# Improving a Minibinder Against a YlxR Family Protein, One Residue at a Time

The target is a YlxR family protein from Leptolyngbyales.

Target sequence: MKPNLRCCVSCRKIADKEDFWRIVRVYSTRTVQLDHGMGRSAYLCPTAACLQAAQKKNRLARALRVTVPETLYQVLWQRLAEDSASPRTPDPDATFPSSQASPPVQGLG

Starting binder sequence: QLLKIYLEKFKSYDEFAIFPLPYGLDVQMGRKDDKFLLIIVDKNGNIYFIAESNEFADFESFFEKVADEYEDKIDAIIASLQ

Predicted structure:
Amino acid sequence: MKPNLRCCVSCRKIADKEDFWRIVRVYSTRTVQLDHGMGRSAYLCPTAACLQAAQKKNRLARALRVTVPETLYQVLWQRLAEDSASPRTPDPDATFPSSQASPPVQGLG
Amino acid sequence: QLLKIYLEKFKSYDEFAIFPLPYGLDVQMGRKDDKFLLIIVDKNGNIYFIAESNEFADFESFFEKVADEYEDKIDAIIASLQ
């Protein structure tokens, strides 16, 4: 048994949990957040193909048995954009999503 | 008395975590090496649920398994205490 193995909700790849984004429905609050928390969880490859498939097919909501807010998807899309085109060093706020679930959305610009 | 006994038990553990549930219940978890223990307990020390495992890396992984397998049962226990 490899207790660290998880499965992507989109492509069903099996790998170490550190290879995935973790999405959690916190048991005590029934709210959805990224990375950390105590509750039912779903795992997703950090790729555009898997994220798009999960969003289109509602795979996170089905796995977590709760509606997933649009803002969660916007945060994940921004992670992909920053990873591929970011001029900056890696984000030091890796444990950050507990209090900040909204994506940084530009206005009409 | 019983709460003191549980506090003494978890003192020997490397890590512990506690979070509340409705109706005065708590989830209390302890880790010693690779062994994890979870109890659901009320203010009087009555235990309503127990889970153990030695196959997880951290509290989050342990609790996600408990939630995946037992959430409906735990919710039913909580509901029965109204």

Nothing here was measured in a laboratory: the structures and the effects on binding are all computed predictions.

## 1. D58W

The candidate with D58W, a replacement in the binder's loop just before helix 2, was annotated by the predictions as strongly affinity-lowering. D58 had formed a salt bridge with the target's K17. The model could not place W58 reliably, so its contacts are unknown. A likely reason is that tryptophan carries no charge to pair with a lysine. The working design kept D58.

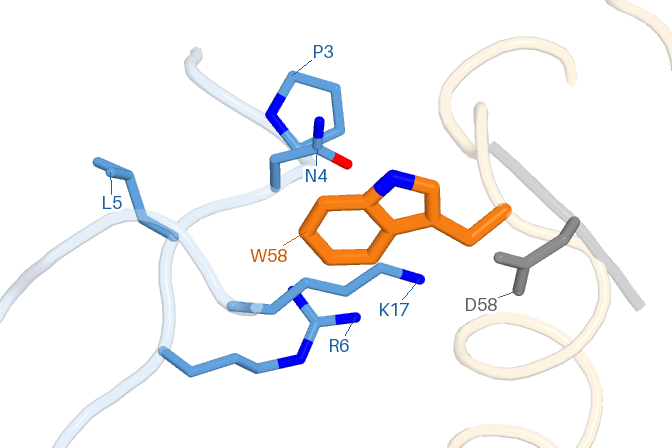
D58W laid onto the earlier design's pose, with the old side chain in gray, the new one in orange and the target's P3, N4, L5, R6 and K17 in blue. The close-ups each come from a single predicted structure, whose polar contacts are dashed; only those that persist from model to model count as bonds in the text.

## 2. E64D

With E64D, in helix 2 of the binder, predicted affinity for the target decreased greatly. E64 had been a busy residue: it formed salt bridges with the target's R6 and R22, and both hydrogen-bonded to and packed against S41 and Y43. No dependable pose emerged for D64. Aspartate keeps the negative charge but is one carbon shorter, so it may not have reached all four partners. E64 stayed.

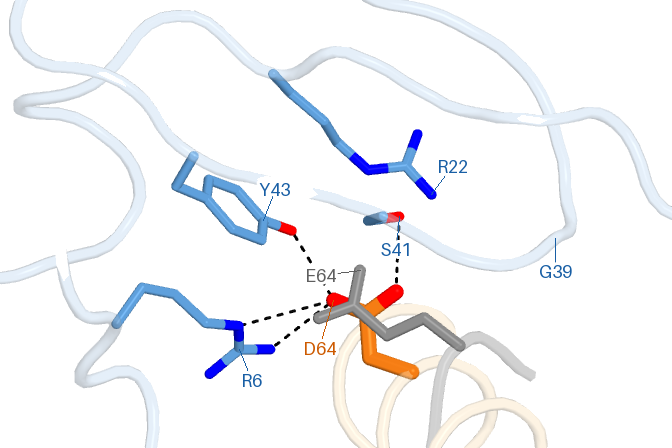
E64D, with the target's R6, R22, G39, S41 and Y43 drawn.

## 3. E60Y

The binder with E60Y, near the start of helix 2, was expected to bind the target far less avidly than the working design. E60 had formed a salt bridge with the target's R22, packed on H36, G37 and M38, and hydrogen-bonded through its side chain to the backbone of G37. The model was unsure where Y60 would sit. Perhaps the bulky ring fitted poorly where a slim, flexible chain had been. E60 was retained.

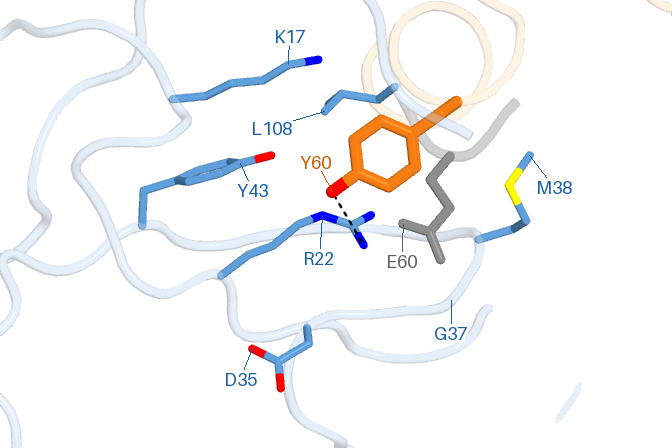
E60Y, with the target's K17, R22, D35, G37, M38, Y43 and L108 drawn.

## 4. E60N

As a result of E60N, at the same helix 2 position, much of the predicted affinity toward the target was lost. The residue being replaced was still E60, with its salt bridge to the target's R22 and its contacts along H36, G37 and M38. N60 had no pose worth trusting. Asparagine is polar but shorter than glutamate, which may have left it short of these partners. The working design did not change.

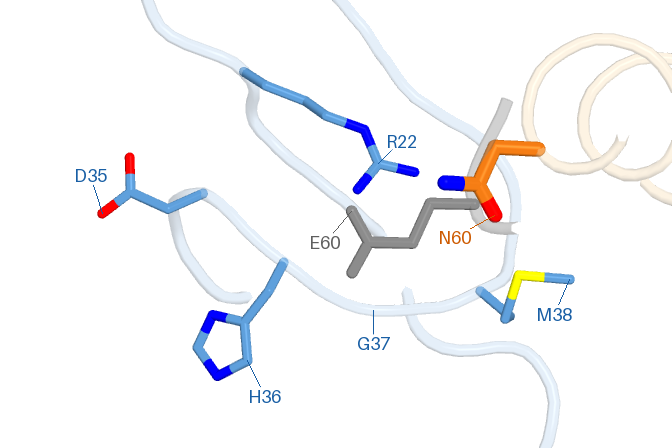
E60N, with the target's R22, D35, H36, G37 and M38 drawn.

## 5. E60D

The candidate with E60D was annotated by the predictions as affinity-lowering, by a plain margin. This time the contacts could be read. D60 kept the salt bridge with the target's R22 and packed against it, but lost the packing on H36, G37 and M38 and the hydrogen bond to the G37 backbone. Elsewhere, binder residues F19, S61 and I74 gained contacts with the target's S28, N4 and Y27, which evidently did not compensate. The shorter side chain probably explains the lost reach. E60 remained in place.

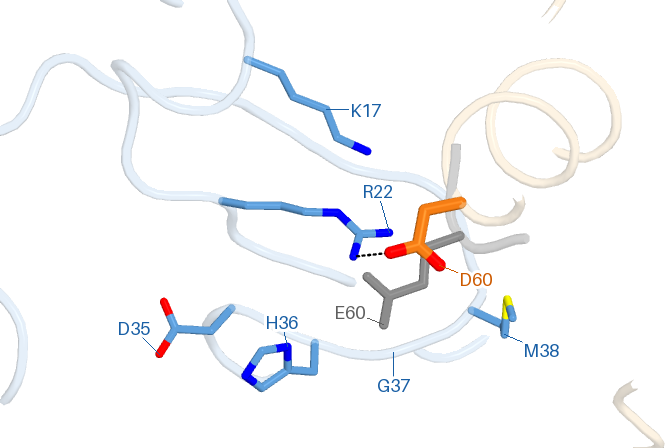
E60D, with the target's K17, R22, D35, H36, G37 and M38 drawn.

## 6. E71R

With E71R, further along helix 2, predicted affinity for the target decreased greatly. E71 had formed salt bridges with the target's R25 and R40 and packed on Y27. R71 could not be positioned with any certainty. The likely problem is charge: arginine would repel the two arginines that glutamate had attracted. The working design kept E71.

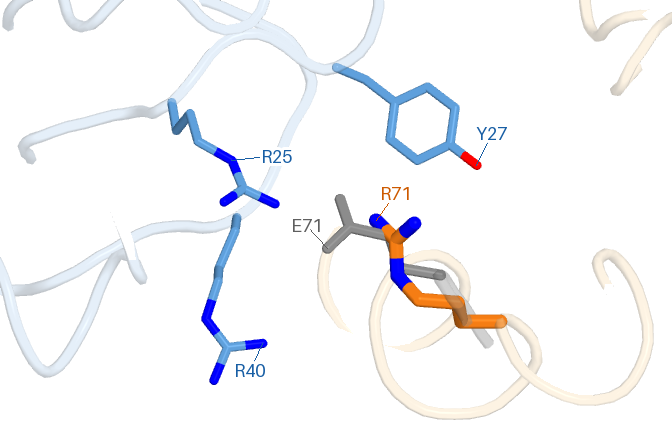
E71R, with the target's R25, Y27 and R40 drawn.

## 7. E60M

The binder with E60M was expected to bind the target far less avidly than the working design. Again, E60's salt bridge with the target's R22 and its contacts with H36, G37 and M38 were at stake, and again the new residue's position was too uncertain to interpret. Methionine is about as long as glutamate but nonpolar, so it probably could not replace the polar contacts with R22 and the G37 backbone. E60 stayed.

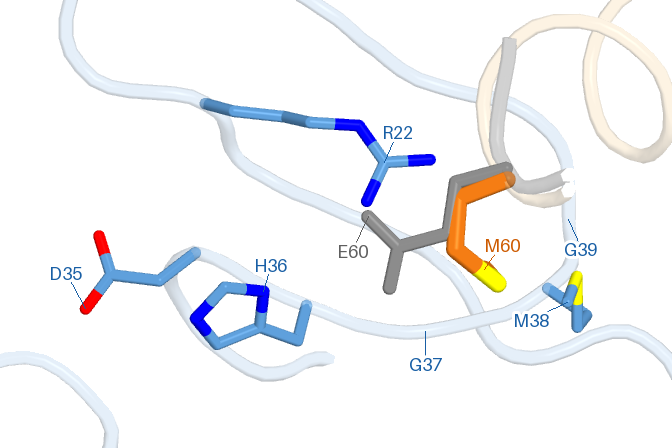
E60M laid onto the earlier design's pose, with the target's R22, D35, H36, G37, M38 and G39 drawn.

## 8. E60Q

As a result of E60Q, predicted affinity toward the target was neither gained nor lost. Q60 exchanged the salt bridge with the target's R22 for a hydrogen bond and packed on the same arginine. The contacts with H36, G37 and M38 disappeared, as did the binder's F59 packing on M38. Glutamine matches glutamate in length and stays polar, which may be why the losses cost so little. With no gain to carry forward, E60 was kept.

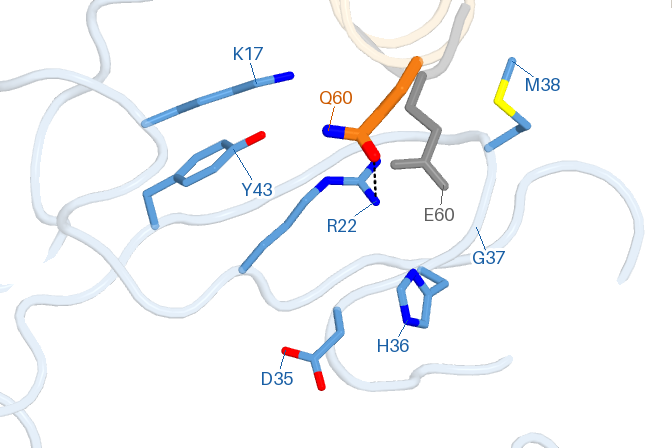
E60Q, with the target's K17, R22, D35, H36, G37, M38 and Y43 drawn.

## 9. A67M

The candidate with A67M, in the middle of helix 2, was annotated by the predictions as strongly affinity-enhancing. A67 had packed only on the target's R40. M67 packed on Y27, G39 and R40, and its backbone hydrogen-bonded to R40. The binder's I74 and I78 also came to pack on Y27. The longer, flexible, nonpolar side chain plausibly covered surface that alanine was too small to reach. A67M was carried forward, so the working design now had M67.

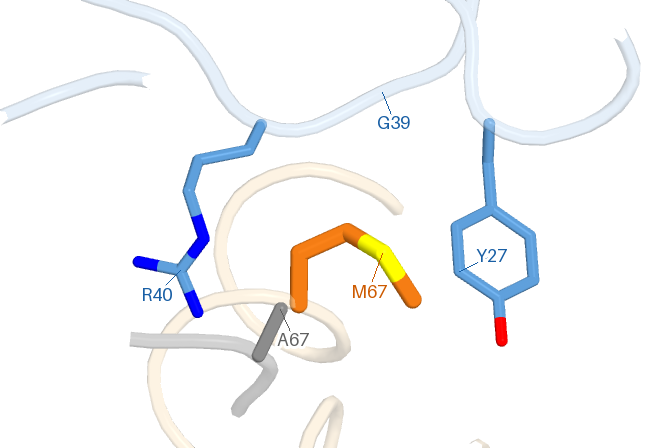
A67M, with the target's Y27, G39 and R40 drawn.

## 10. E64F

With E64F, predicted affinity for the target decreased greatly. In the working design, E64 still formed salt bridges with the target's R6 and R22 and contacted S41 and Y43. F64 was left without a believable placement. Phenylalanine has neither charge nor hydrogen-bonding groups in its side chain, so it probably could not satisfy this polar, arginine-rich spot. E64 was retained.

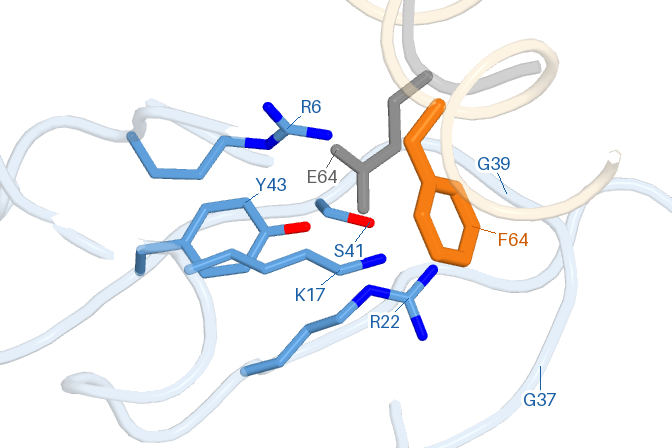
E64F, with the target's R6, K17, R22, G37, G39, S41 and Y43 drawn.

## 11. E71I

The binder with E71I was expected to bind the target far less avidly than the working design. E71 now formed salt bridges with three target arginines, R25, R30 and R40, besides packing on Y27. I71 kept only the Y27 packing, while the binder's D75 gained packing on that tyrosine. An uncharged side chain cannot form salt bridges, and their loss probably outweighed the contact that survived. E71 stayed.

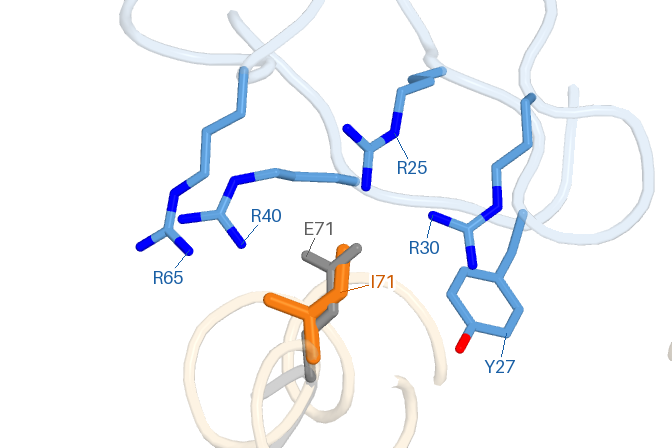
E71I, with the target's R25, Y27, R30, R40 and R65 drawn.

## 12. E71D

As a result of E71D, much of the predicted affinity toward the target was lost. D71 kept the salt bridge with the target's R40 and added one with R65, but gave up those with R25 and R30 and the packing on Y27. The binder's I74 also lost its contact with Y27. Negative charge alone was evidently not enough, and the shorter side chain may be the cause. The working design kept E71.

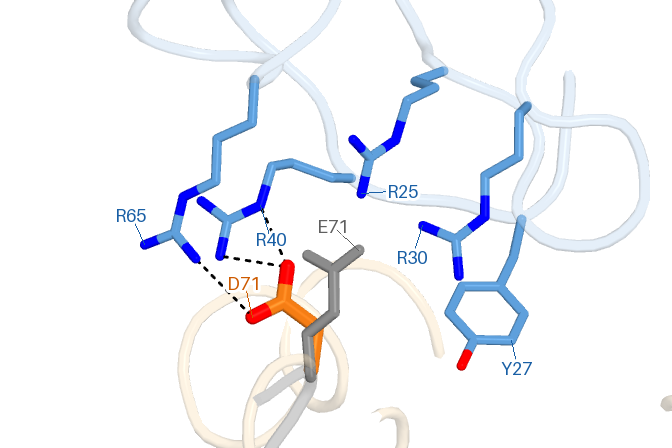
E71D, with the target's R25, Y27, R30, R40 and R65 drawn.

## 13. I74G

The candidate with I74G, in helix 2, was annotated by the predictions as strongly affinity-lowering. I74 had packed on the target's Y27. The pose of G74 could not be relied on, but glycine has no side chain with which to cover the tyrosine, a probable reason for the drop. I74 remained.

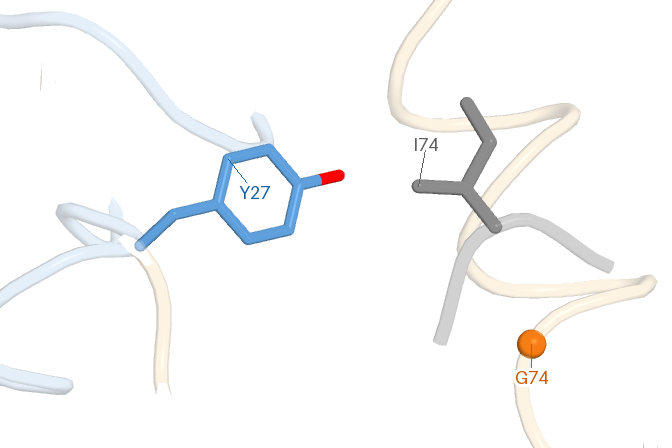
I74G, with the target's Y27 drawn.

## 14. M67Y

With M67Y, predicted affinity for the target decreased greatly. M67 had packed on the target's Y27, G39 and R40, with a backbone hydrogen bond to R40. Y67 received no clear position. Tyrosine is also large, but its ring is stiffer and bulkier than methionine's chain, and may not have fitted the same space. M67 was kept.

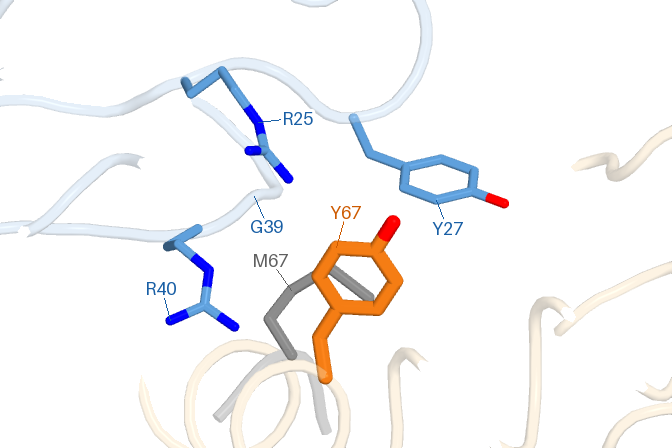
M67Y, with the target's R25, Y27, G39 and R40 drawn.

## 15. E55G

The binder with E55G, in the loop leading to helix 2, was expected to bind the target more avidly than the working design, by a plain margin. E55 had made only marginal contact with the target's P3, and G55 did the same. The contacts therefore do not explain the gain. E55G was carried forward, joining M67 in the working design.

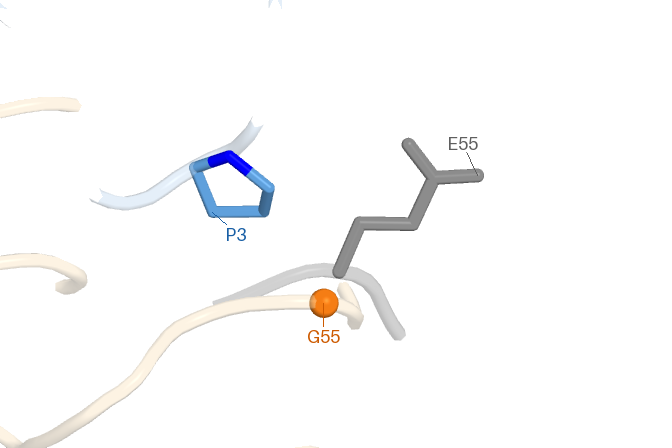
E55G, with the old binder laid onto the new pose and the target's P3 drawn.

## 16. D75P

As a result of D75P, towards the end of helix 2, much of the predicted affinity toward the target was lost. D75 had hydrogen-bonded to and packed on the target's Y27 and formed a salt bridge with R30. P75 held no lasting contact, and the binder's I74 and I78 also lost their packing on Y27. Proline tends to disrupt helices, which could account for the neighbors' losses too. D75 stayed.

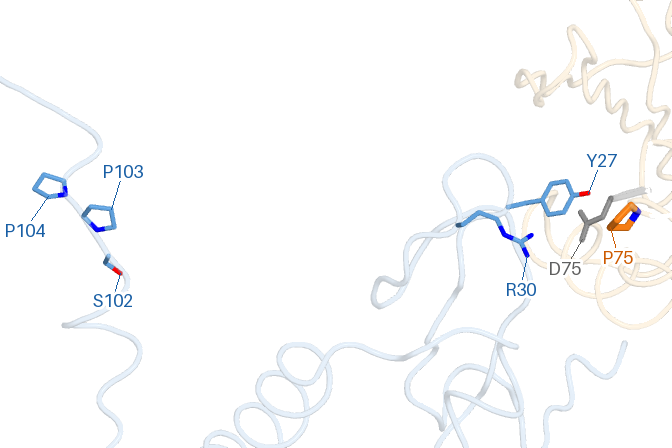
D75P, with the target's Y27, R30, S102, P103 and P104 drawn.

## 17. E69Y

The candidate with E69Y, in helix 2, was annotated by the predictions as affinity-preserving. Neither E69 nor Y69 made a stable contact with the target, so a near-neutral result is unsurprising. The working design kept E69.

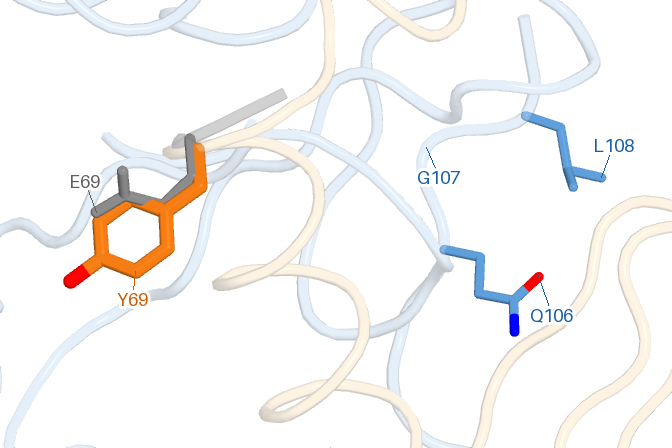
E69Y, with the target's Q106, G107 and L108 drawn.

## 18. E64Y

With E64Y, predicted affinity for the target decreased greatly. E64's salt bridges with the target's R6 and R22 and its contacts with S41 and Y43 were again at risk, and Y64 could not be located convincingly. Tyrosine has a polar hydroxyl but no negative charge to pair with the arginines, a likely weakness here. E64 was retained.

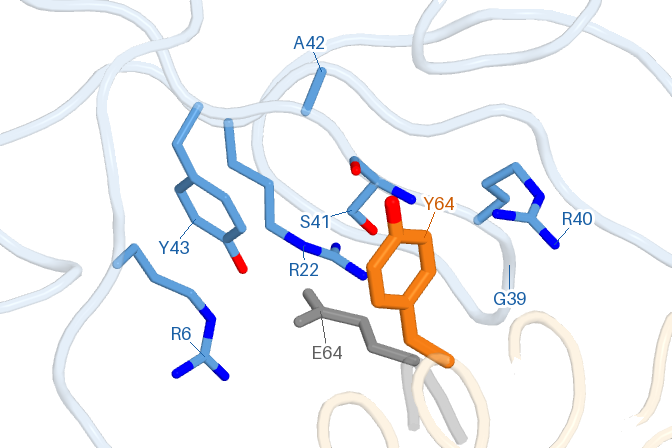
E64Y laid onto the earlier design's pose, with the target's R6, R22, G39, R40, S41, A42 and Y43 drawn.

## The best design

The overall best was the working design carrying A67M and E55G, predicted to bind far better than the starting binder.

Best binder sequence: QLLKIYLEKFKSYDEFAIFPLPYGLDVQMGRKDDKFLLIIVDKNGNIYFIAESNGFADFESFFEKVMDEYEDKIDAIIASLQ

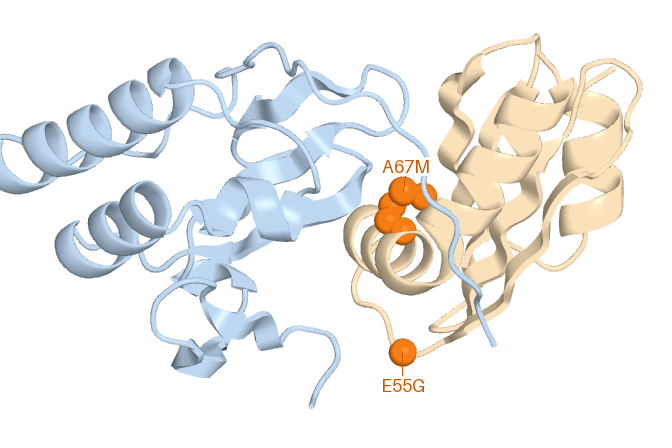
The whole complex, with the target in pale blue, the binder in pale orange and the side chains that differ from the start shown as orange spheres.

## What this target wants from a binder

The predictions favor an acidic helix 2 facing the target's arginines. Positions 64 and 71 carry much of the interface, and both seem to need glutamate: aspartate, with the same charge but less length, fared far worse at each, as did every uncharged or positive replacement tried. Position 60 is more tolerant. It favors a long, polar side chain, either glutamate or glutamine, over shorter, nonpolar or bulky aromatic ones. At 58, aspartate was favored over tryptophan, the only alternative tried.

Around the target's Y27, the predictions favor flexible, nonpolar cover: methionine at 67, rather than alanine or tyrosine, and isoleucine rather than glycine at 74. Proline at 75 is best avoided.

Glycine at 55 was favored for reasons the contacts do not show, and 69 appears free to vary. S61, D68 and D72 also make polar contacts with the target, but they were never varied, so their importance remains untested.